The target was a PD(D/E)XK endonuclease domain-containing protein from Pseudomonadota.

Target sequence: MLDGNVAPQTRDYFAEMYVAGVLADAGWDVYFPRRDRGFDMIVSRPAEGTTIVRPVQVKGKYATDGKTNKATYGYIGRLTAFHDDMILAIPYFTSDNLAAPTLIAWMPRSAISPHTKGWKCEPAKFMGGVPKPRPGFVHFFGTPGLSAFEAQVGISLL

Starting minibinder: DEVTIIVEDEDGEIVPVRMSRGFFGKMAALFIELAAELAQNPKKSKKALKKKFKRFQRIIMKAAKREGIPGIEVFVEYLERMFDEALELVRSQ

Computed backbone of the complex, before any changes:
Amino acid sequence: MLDGNVAPQTRDYFAEMYVAGVLADAGWDVYFPRRDRGFDMIVSRPAEGTTIVRPVQVKGKYATDGKTNKATYGYIGRLTAFHDDMILAIPYFTSDNLAAPTLIAWMPRSAISPHTKGWKCEPAKFMGGVPKPRPGFVHFFGTPGLSAFEAQVGISLL
Amino acid sequence: DEVTIIVEDEDGEIVPVRMSRGFFGKMAALFIELAAELAQNPKKSKKALKKKFKRFQRIIMKAAKREGIPGIEVFVEYLERMFDEALELVRSQ
């Protein structure tokens, strides 16, 4: 188990590259900006007569993050930037596989809400160390969730 | 089937790097394993961890030469900066 000796930000590099791979596999071109720009990556794909562009932040969630059934699992820390067209990618990892997430939620800006110490977005909870989407949030996960971002920017994804 | 990865270098130049989906996937998997080793061994010497990154770099550069991927060195340099940031973060704690 890695989490007892690893800073949370270090685990973000696992999540970030995995998410980049998933986006690339889904047909997005992936742009890695200078690391002081507030988003982990920017992705684009062609659409009818235009290009869809989405800034992306990645926030990995791990089975050992807040081992209770408290709202702290919804806490996603301080986000460095916001954009109406952004994707918040939340890959969920179990303690027995930190190289590949069990689930990925693809969350729109509108699903991110304030929290006392930063920001909150909780589309899933860990139940017995296994991530489980919350009722009403299943459509944010996997291919259905990511495919919703293939639409024209500026259109509500909810 | 190909992926375009666009990287901003240290001078602010925008460098597109076009590679097969398979190549990108292999490179990403190797980098993820390297990042996991850093996370598992935060007390290991900086020199030893950097040596592992250099091995990753050799593997990627050799494979990229075989496939003819112009600009891959710019992306690998970006990944090195990313790894170095993680290394400094771990050691400052």
């Amino acid at each position: 188990m890695l989490d007892g000796n690893v800073a949370p930000q270090t685990r973000d590099y696992f999540a970030e590259m995995y998410v980049a791979g998933v986006l690339a596999d889904a047909g997005w071109d992936v742009y890695f900006p200078r690391r002081d720009r507030g988003f982990d990556m920017i992705v684009s794909r062609p659409a009818e007569g235009t290009t869809i562009v989405r800034p992306v932040q990645v926030k990995g969630k791990y089975a050992t993050d807040g081992k209770t059934n408290k709202a702290t699992y919804g806490y996603i820390g301080r986000l460095t930037a916001f954009h109406d067209d952004m994707i918040l990618a939340i890959p969920y990892f179990t303690s027995d596989n930190l190289a590949a997430p069990t689930l990925i939620a693809w969350m729109p800006r509108s699903a991110i809400s304030p929290h006392t110490k930063g920001w909150k977005c909780e589309p899933a909870k860990f139940m017995g160390g296994v991530p489980k989407p919350r009722p009403g949030f299943v459509h944010f996960f996997g291919t259905p969730g990511l495919s919703a971002f293939e639409a024209q920017v500026g259109i509500s994804l909810l | 089937d190909e992926v375009t990865i666009i990287v901003e270098d240290e001078d602010g130049e925008i460098v597109p790097v076009r590679m097969s989906r398979g190549f990108f996937g292999k490179m990403a998997a190797l980098f993820i394993e390297l990042a996991a080793e850093l996370a598992q061994n935060p007390k290991k010497s900086k020199k030893a961890l950097k040596k592992k990154f250099k091995r990753f770099q050799r593997i990627i550069m050799k494979a990229a030469k075989r496939e003819g991927i112009p600009g891959i060195e710019v992306f690998v340099e970006y990944l090195e900066r990313m790894f170095d940031e993680a290394l400094e973060l771990v050691r400052s704690q």

All structures and outcomes here came from computation, not measurement.

Relative to the starting design, the first parent, changing methionine 82 to leucine made the predicted interaction weaker. In the binder's third helix, Met82 had rested against target Tyr13 and Arg35. The variant could not be placed reliably, so a need for methionine's longer, flexible chain was only a guess.

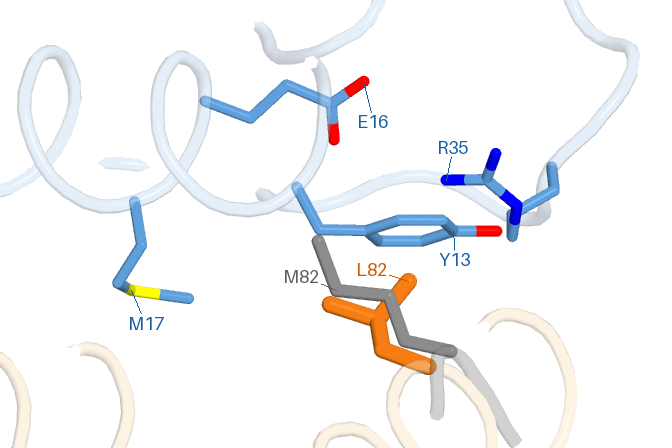
Methionine 82 to leucine near target Tyr13, Met17 and Arg35, with the old side chain gray, the new one orange and target residues blue. Here and below, any dashes link polar atoms that lie close in one sampled model; the discussion ignores those that don't recur across predictions.

Changing isoleucine 5 to valine left predicted engagement about the same. Both side chains met target Phe32 from the binder's first strand, suggesting that the extra carbon was dispensable. The parent was retained.

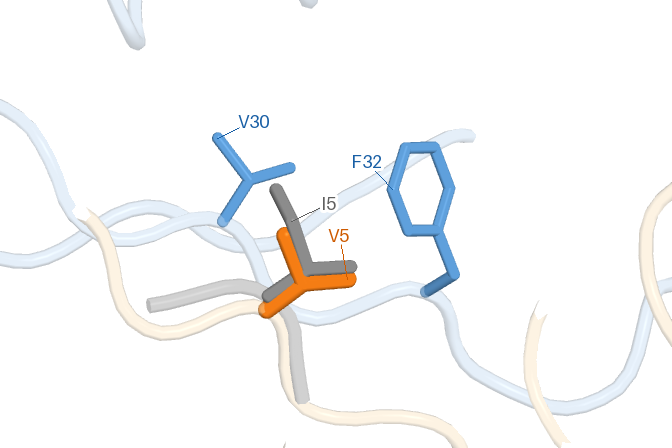
Isoleucine 5 to valine beside target Val30 and Phe32.

The phenylalanine 31 to arginine variant was predicted to engage the target far less strongly than the parent. Phe31, in the binder's first helix, had lain against target Met17. No dependable arrangement emerged for the variant, but a charge probably suited that nonpolar surface poorly.

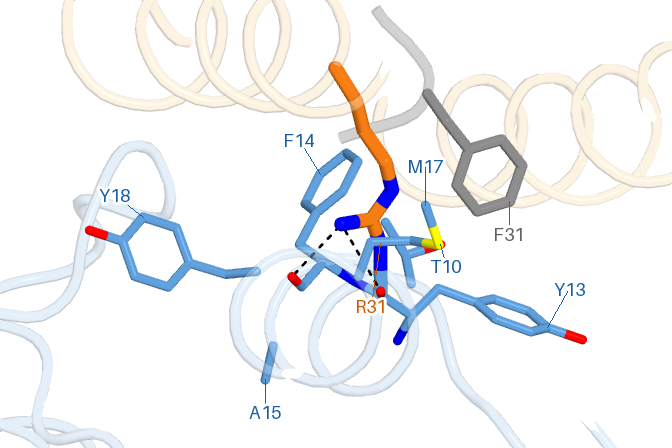
Phenylalanine 31 to arginine near target Phe14, Met17 and Tyr18.

With isoleucine 6 changed to threonine and alanine 28 to valine, predicted affinity increased. Thr6 preserved the strand's backbone hydrogen bonds to target Val30 and Phe32 and its contact with Tyr31. Val28, in the first helix, offered target Met17 more nonpolar surface than alanine had. Binder Met82 also reached that methionine, while binder Tyr78 lost a hydrogen bond to the target's Pro33 backbone. Neither change could be credited alone, and both were carried forward.

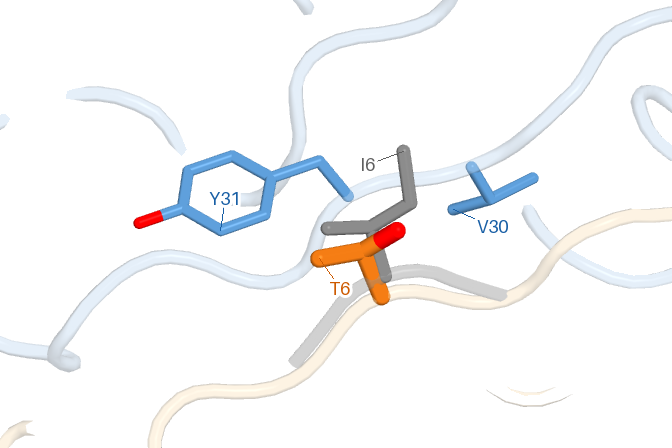
Isoleucine 6 to threonine beside target Val30 and Tyr31.

Against this new parent, a variant changing both isoleucine 32 and alanine 35 to tryptophan was predicted to bind far more weakly. Trp32 gave up target Met17 but reached Phe14 and Leu98, and Trp35 spread from target Phe14 to Thr10 and Tyr13. Each made a hydrogen bond to the target's backbone, yet binder Ala36 and Ala39 lost target Phe14. The large rings may have crowded the first helix out of position.

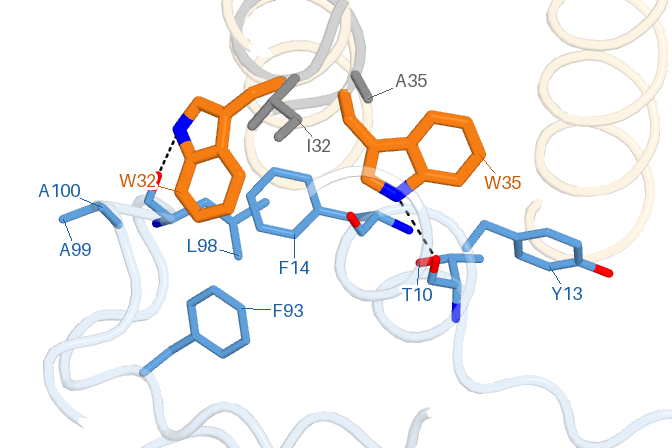
Isoleucine 32 and alanine 35, each to tryptophan, near target Thr10, Tyr13, Phe14 and Leu98.

Relative to the parent, changing isoleucine 32 to leucine and leucine 89 to glutamate strengthened the modelled interaction. Leu32 kept target Tyr18 and exchanged Met17 and Ala99 for Phe14. Glu89, in the third helix, kept target Gln9 and added Ala7. This put a negative charge near the start of a target helix, generally a favorable place for one. The pair entered the parent together, their separate contributions unknown.

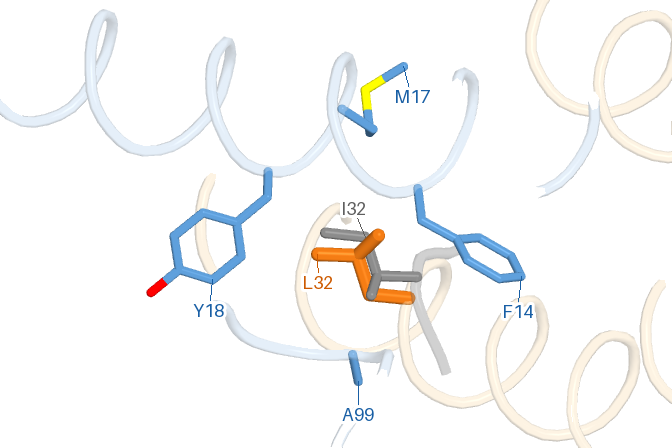
Isoleucine 32 to leucine among target Phe14, Met17, Tyr18 and Ala99.

The predicted outcome of changing phenylalanine 24 to tyrosine and phenylalanine 75 to threonine was a large loss. Phe24, in the first helix, had covered target Ala20, Gly21 and Ala24, while Phe75, in the third, had met target Met17 and Phe32. The variant's placement was uncertain. Either burying a hydroxyl or removing an aromatic ring could have been costly.

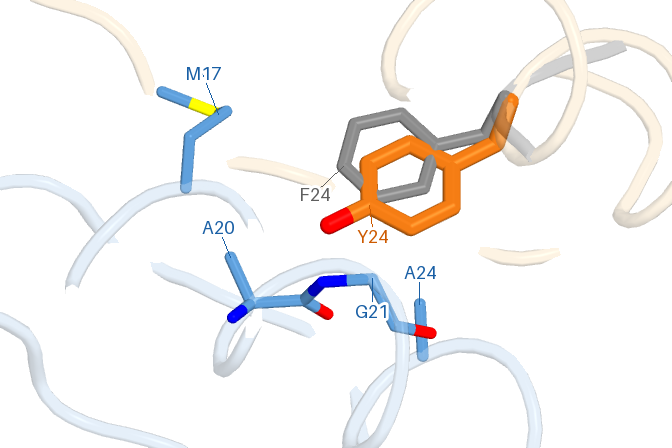
Phenylalanine 24 to tyrosine, laid onto the parent's pose, near target Ala20, Gly21 and Ala24.

The alanine 39 to leucine variant engaged the modelled target more strongly than the parent did. From the first helix, alanine had touched target Val6 and Phe14; leucine reached Thr10, Arg11, Phe14 and Leu98, apparently filling spare room. Binder Gln93 also gained a hydrogen bond to the backbone of target Ala7. This variant became the parent.

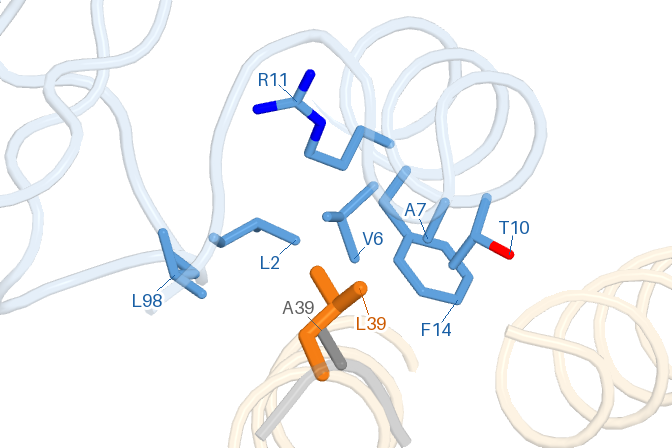
Alanine 39 to leucine among target Thr10, Arg11, Phe14 and Leu98.

With tyrosine 78 changed to methionine, predicted affinity was roughly maintained. This third-helix position still contacted target Phe32, so a ring seemed unnecessary. Binder Arg81 came near the like-charged target Arg34, with no evident net cost. The change was not kept.

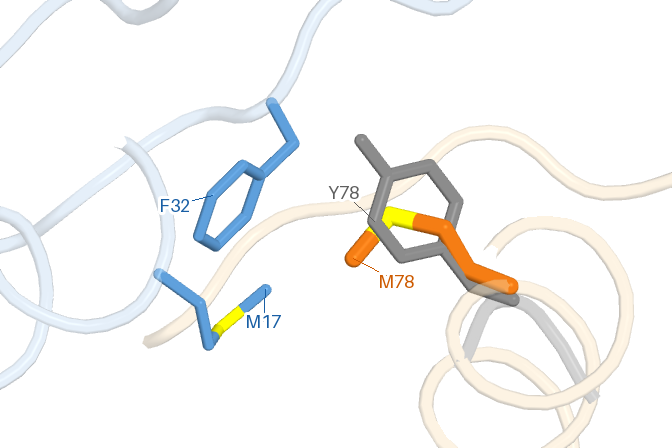
Tyrosine 78 to methionine near target Met17 and Phe32.

Set against the parent, the variant changing both arginine 21 and glutamate 89 to tyrosine was a far weaker predicted binder. In the first helix, Arg21 had hydrogen-bonded to the backbone of target Ala24 and touched Gly27; tyrosine merely leaned on Ala24. Glu89 had by now formed hydrogen bonds to the backbone of target Gln9 and Thr10 and to the Thr10 side chain, whereas Tyr89 only grazed Pro8 and Thr10. Binder Ala86 and Gln93 lost hydrogen bonds too, suggesting that this end of the third helix had loosened.

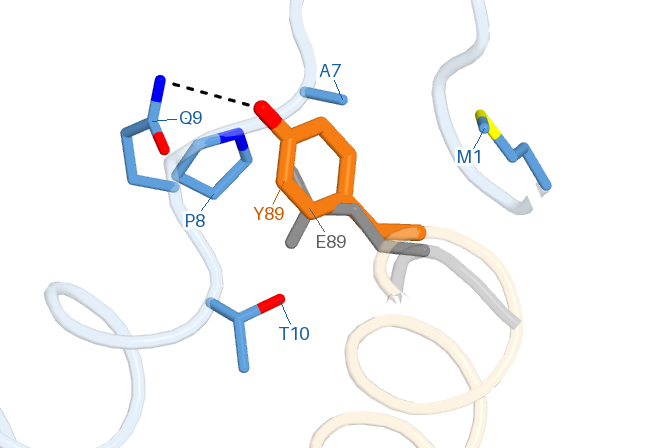
Glutamate 89 to tyrosine near target Ala7, Pro8, Gln9 and Thr10.

Relative to the parent, changing tyrosine 78 to phenylalanine made the predicted interaction neither stronger nor weaker. Contact with target Phe32 persisted without the hydroxyl. As with methionine, nonpolar bulk appeared sufficient, and the parent kept its tyrosine.

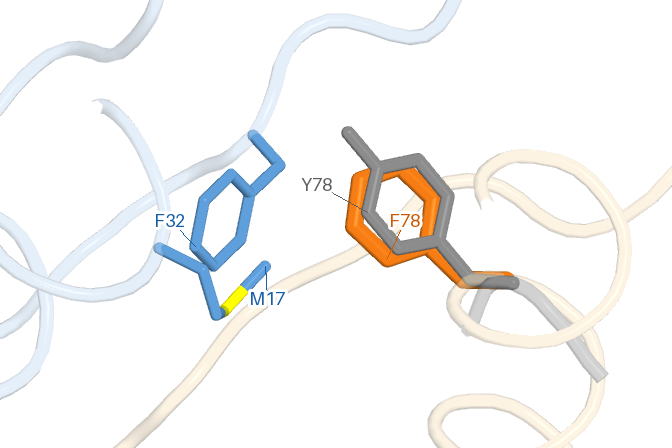
Tyrosine 78 to phenylalanine near target Met17 and Phe32.

Changing alanine 36 to tryptophan and glutamine 93 to methionine had no clear effect on computed engagement. In the first helix, Ala36 had only brushed target Leu98 and Ala99, while tryptophan lay against both and Asn97. At the binder's C-terminus, Met93 touched target Val6 and Ala7 but lost glutamine's hydrogen bond. Binder Leu38 and Leu39 also shed contacts, so gains and losses may have cancelled. Neither change was adopted.

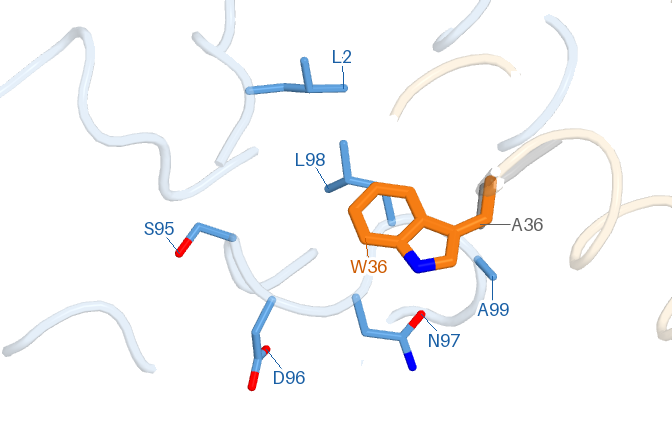
Alanine 36 to tryptophan beside target Asn97, Leu98 and Ala99.

The alanine 35 to lysine variant was expected to engage the target far less strongly than the parent. Lysine retained target Phe14 and added hydrogen bonds to Tyr62 and the Leu98 backbone. However, binder Leu39 lost target Phe14, and binder Ala86 and Glu89 lost hydrogen bonds to target Thr10 and Gln9, respectively. Fitting a long, charged chain beside an aromatic surface probably cost more than the new bonds returned.

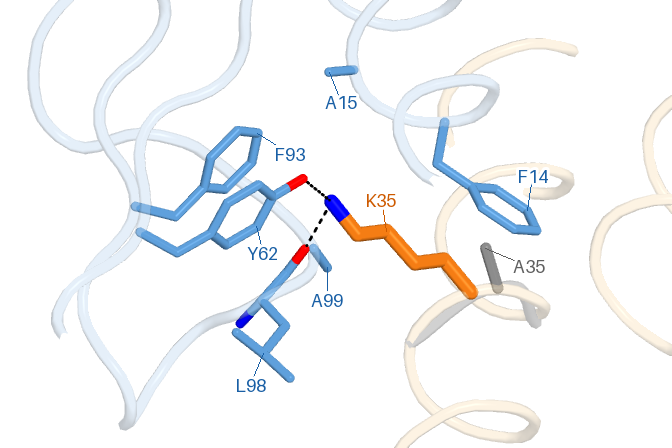
Alanine 35 to lysine near target Phe14, Tyr62 and Leu98.

With threonine 6 returned to isoleucine and phenylalanine 75 changed to leucine, predicted affinity decreased sharply. Ile6 preserved the strand contacts, but Leu75 made no lasting contact where phenylalanine had met target Met17 and Phe32. Binder Ala86 and Glu89 again lost hydrogen bonds. The missing ring was the likelier cause, although neither variant at position 75 isolated it.

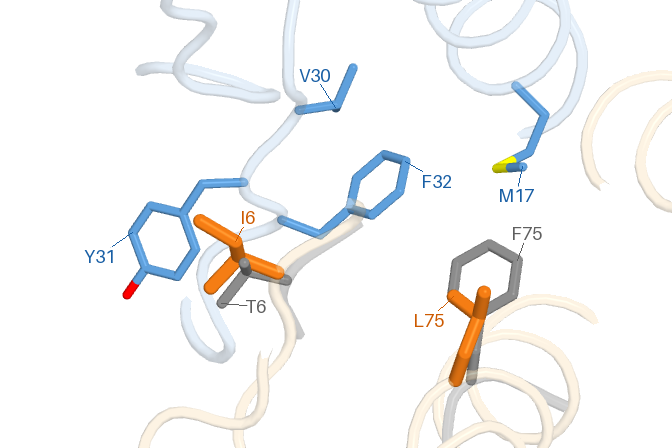
Threonine 6 to isoleucine and phenylalanine 75 to leucine near target Met17, Val30, Tyr31 and Phe32.

Compared with the parent, the variant changing only arginine 21 to tyrosine was predicted to bind more weakly. It again traded the hydrogen bond to target Ala24 and the contact with Gly27 for simple contact with Ala24. Arginine may suit the exposed carbonyls at that helix's end. The loss was smaller than when Glu89 had also been replaced, implying that the glutamate mattered too.

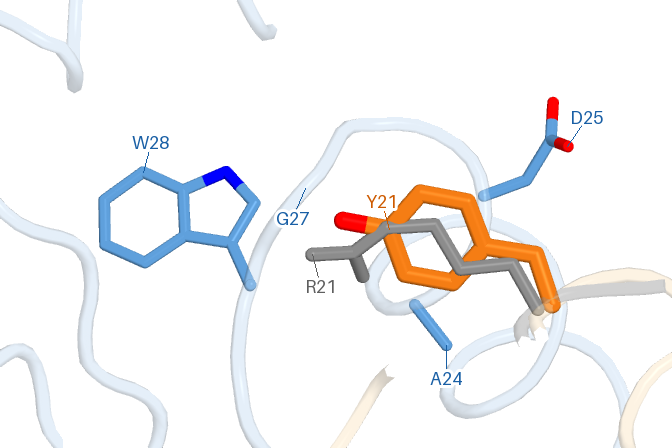
Arginine 21 to tyrosine near target Ala24, Asp25 and Gly27.

Relative to the parent, changing alanine 35 to leucine made the predicted interaction stronger. Leucine kept target Phe14 and added Tyr13. Binder Leu32 regained target Met17, although binder Phe24 and Phe31 lost some contacts. A medium-sized nonpolar chain seemed to suit this aromatic site, without lysine's charge or tryptophan's bulk. The variant became the parent.

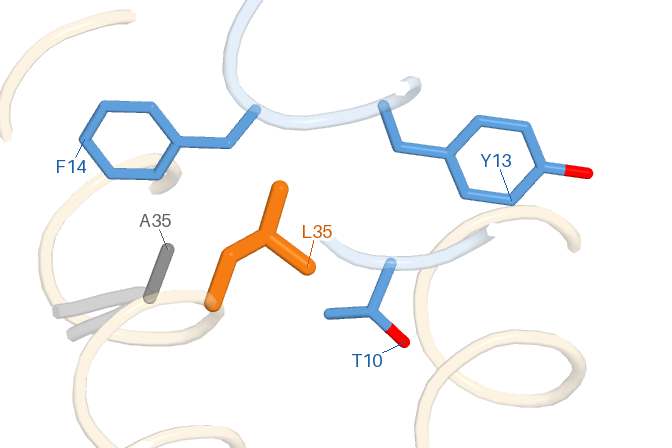
Alanine 35 to leucine beside target Thr10, Tyr13 and Phe14.

The computed outcome of changing alanine 36 to leucine was essentially no difference. Leucine settled against target Leu98 and Ala99, where alanine had only skimmed Phe14 and Leu98. As in the variant with tryptophan here, extra contact with this loop brought no evident benefit, and alanine stayed.

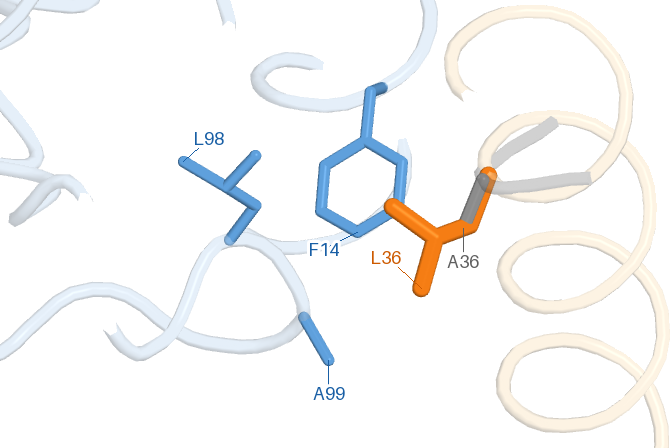
Alanine 36 to leucine near target Phe14, Leu98 and Ala99.

The variant changing threonine 4 to isoleucine and isoleucine 14 to proline was predicted to engage the target about as strongly as the parent. In the first strand, Ile4 kept the hydrogen bonds to target Asp29 and Val30, which used the binder's backbone. Position 14, in the second strand, remained marginal to target Tyr31. The parent stood.

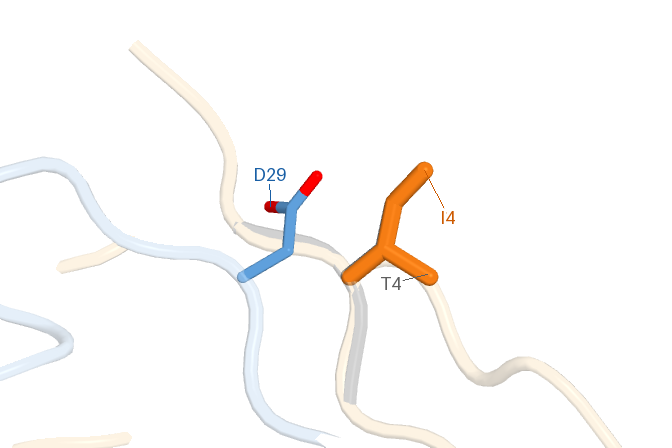
Threonine 4 to isoleucine beside target Asp29.

The best design overall carried Thr6, Val28, Leu32, Leu35, Leu39 and Glu89. It had a confidently modelled interface and was predicted to bind far better than the start.

Final sequence: DEVTITVEDEDGEIVPVRMSRGFFGKMVALFLELLAELLQNPKKSKKALKKKFKRFQRIIMKAAKREGIPGIEVFVEYLERMFDEALEEVRSQ

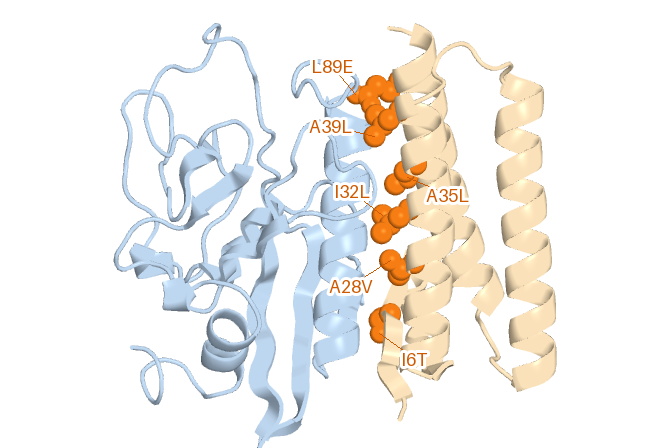
The final complex, with the target pale blue, the binder pale orange and side chains differing from the start as orange spheres.

The predictions favored a binder whose strand paired with target Val30 and Phe32 through the backbone at positions 4 and 6, with some side-chain freedom at 4 and 5. They also favored nonpolar cover for target Tyr13, Phe14, Met17 and Tyr18, supplied by binder Val28, Phe31, Leu32, Leu35 and Met82, with Leu39 extending to target Thr10 and Arg11. Binder Phe75 and Phe24 appeared worth keeping, though they were altered only alongside other changes. Position 78 accepted tyrosine, phenylalanine or methionine against target Phe32. At the edges, hydrogen-bonding side chains were preferred: binder Arg21 at target Ala24, and binder Glu89 at target Gln9 and Thr10.

The predictions argued against positive charges at binder positions 31 and 35, paired tryptophans at 32 and 35, leucine at 82, and tyrosine at 21, especially together with tyrosine at 89. Enlarging position 36 offered no computed advantage.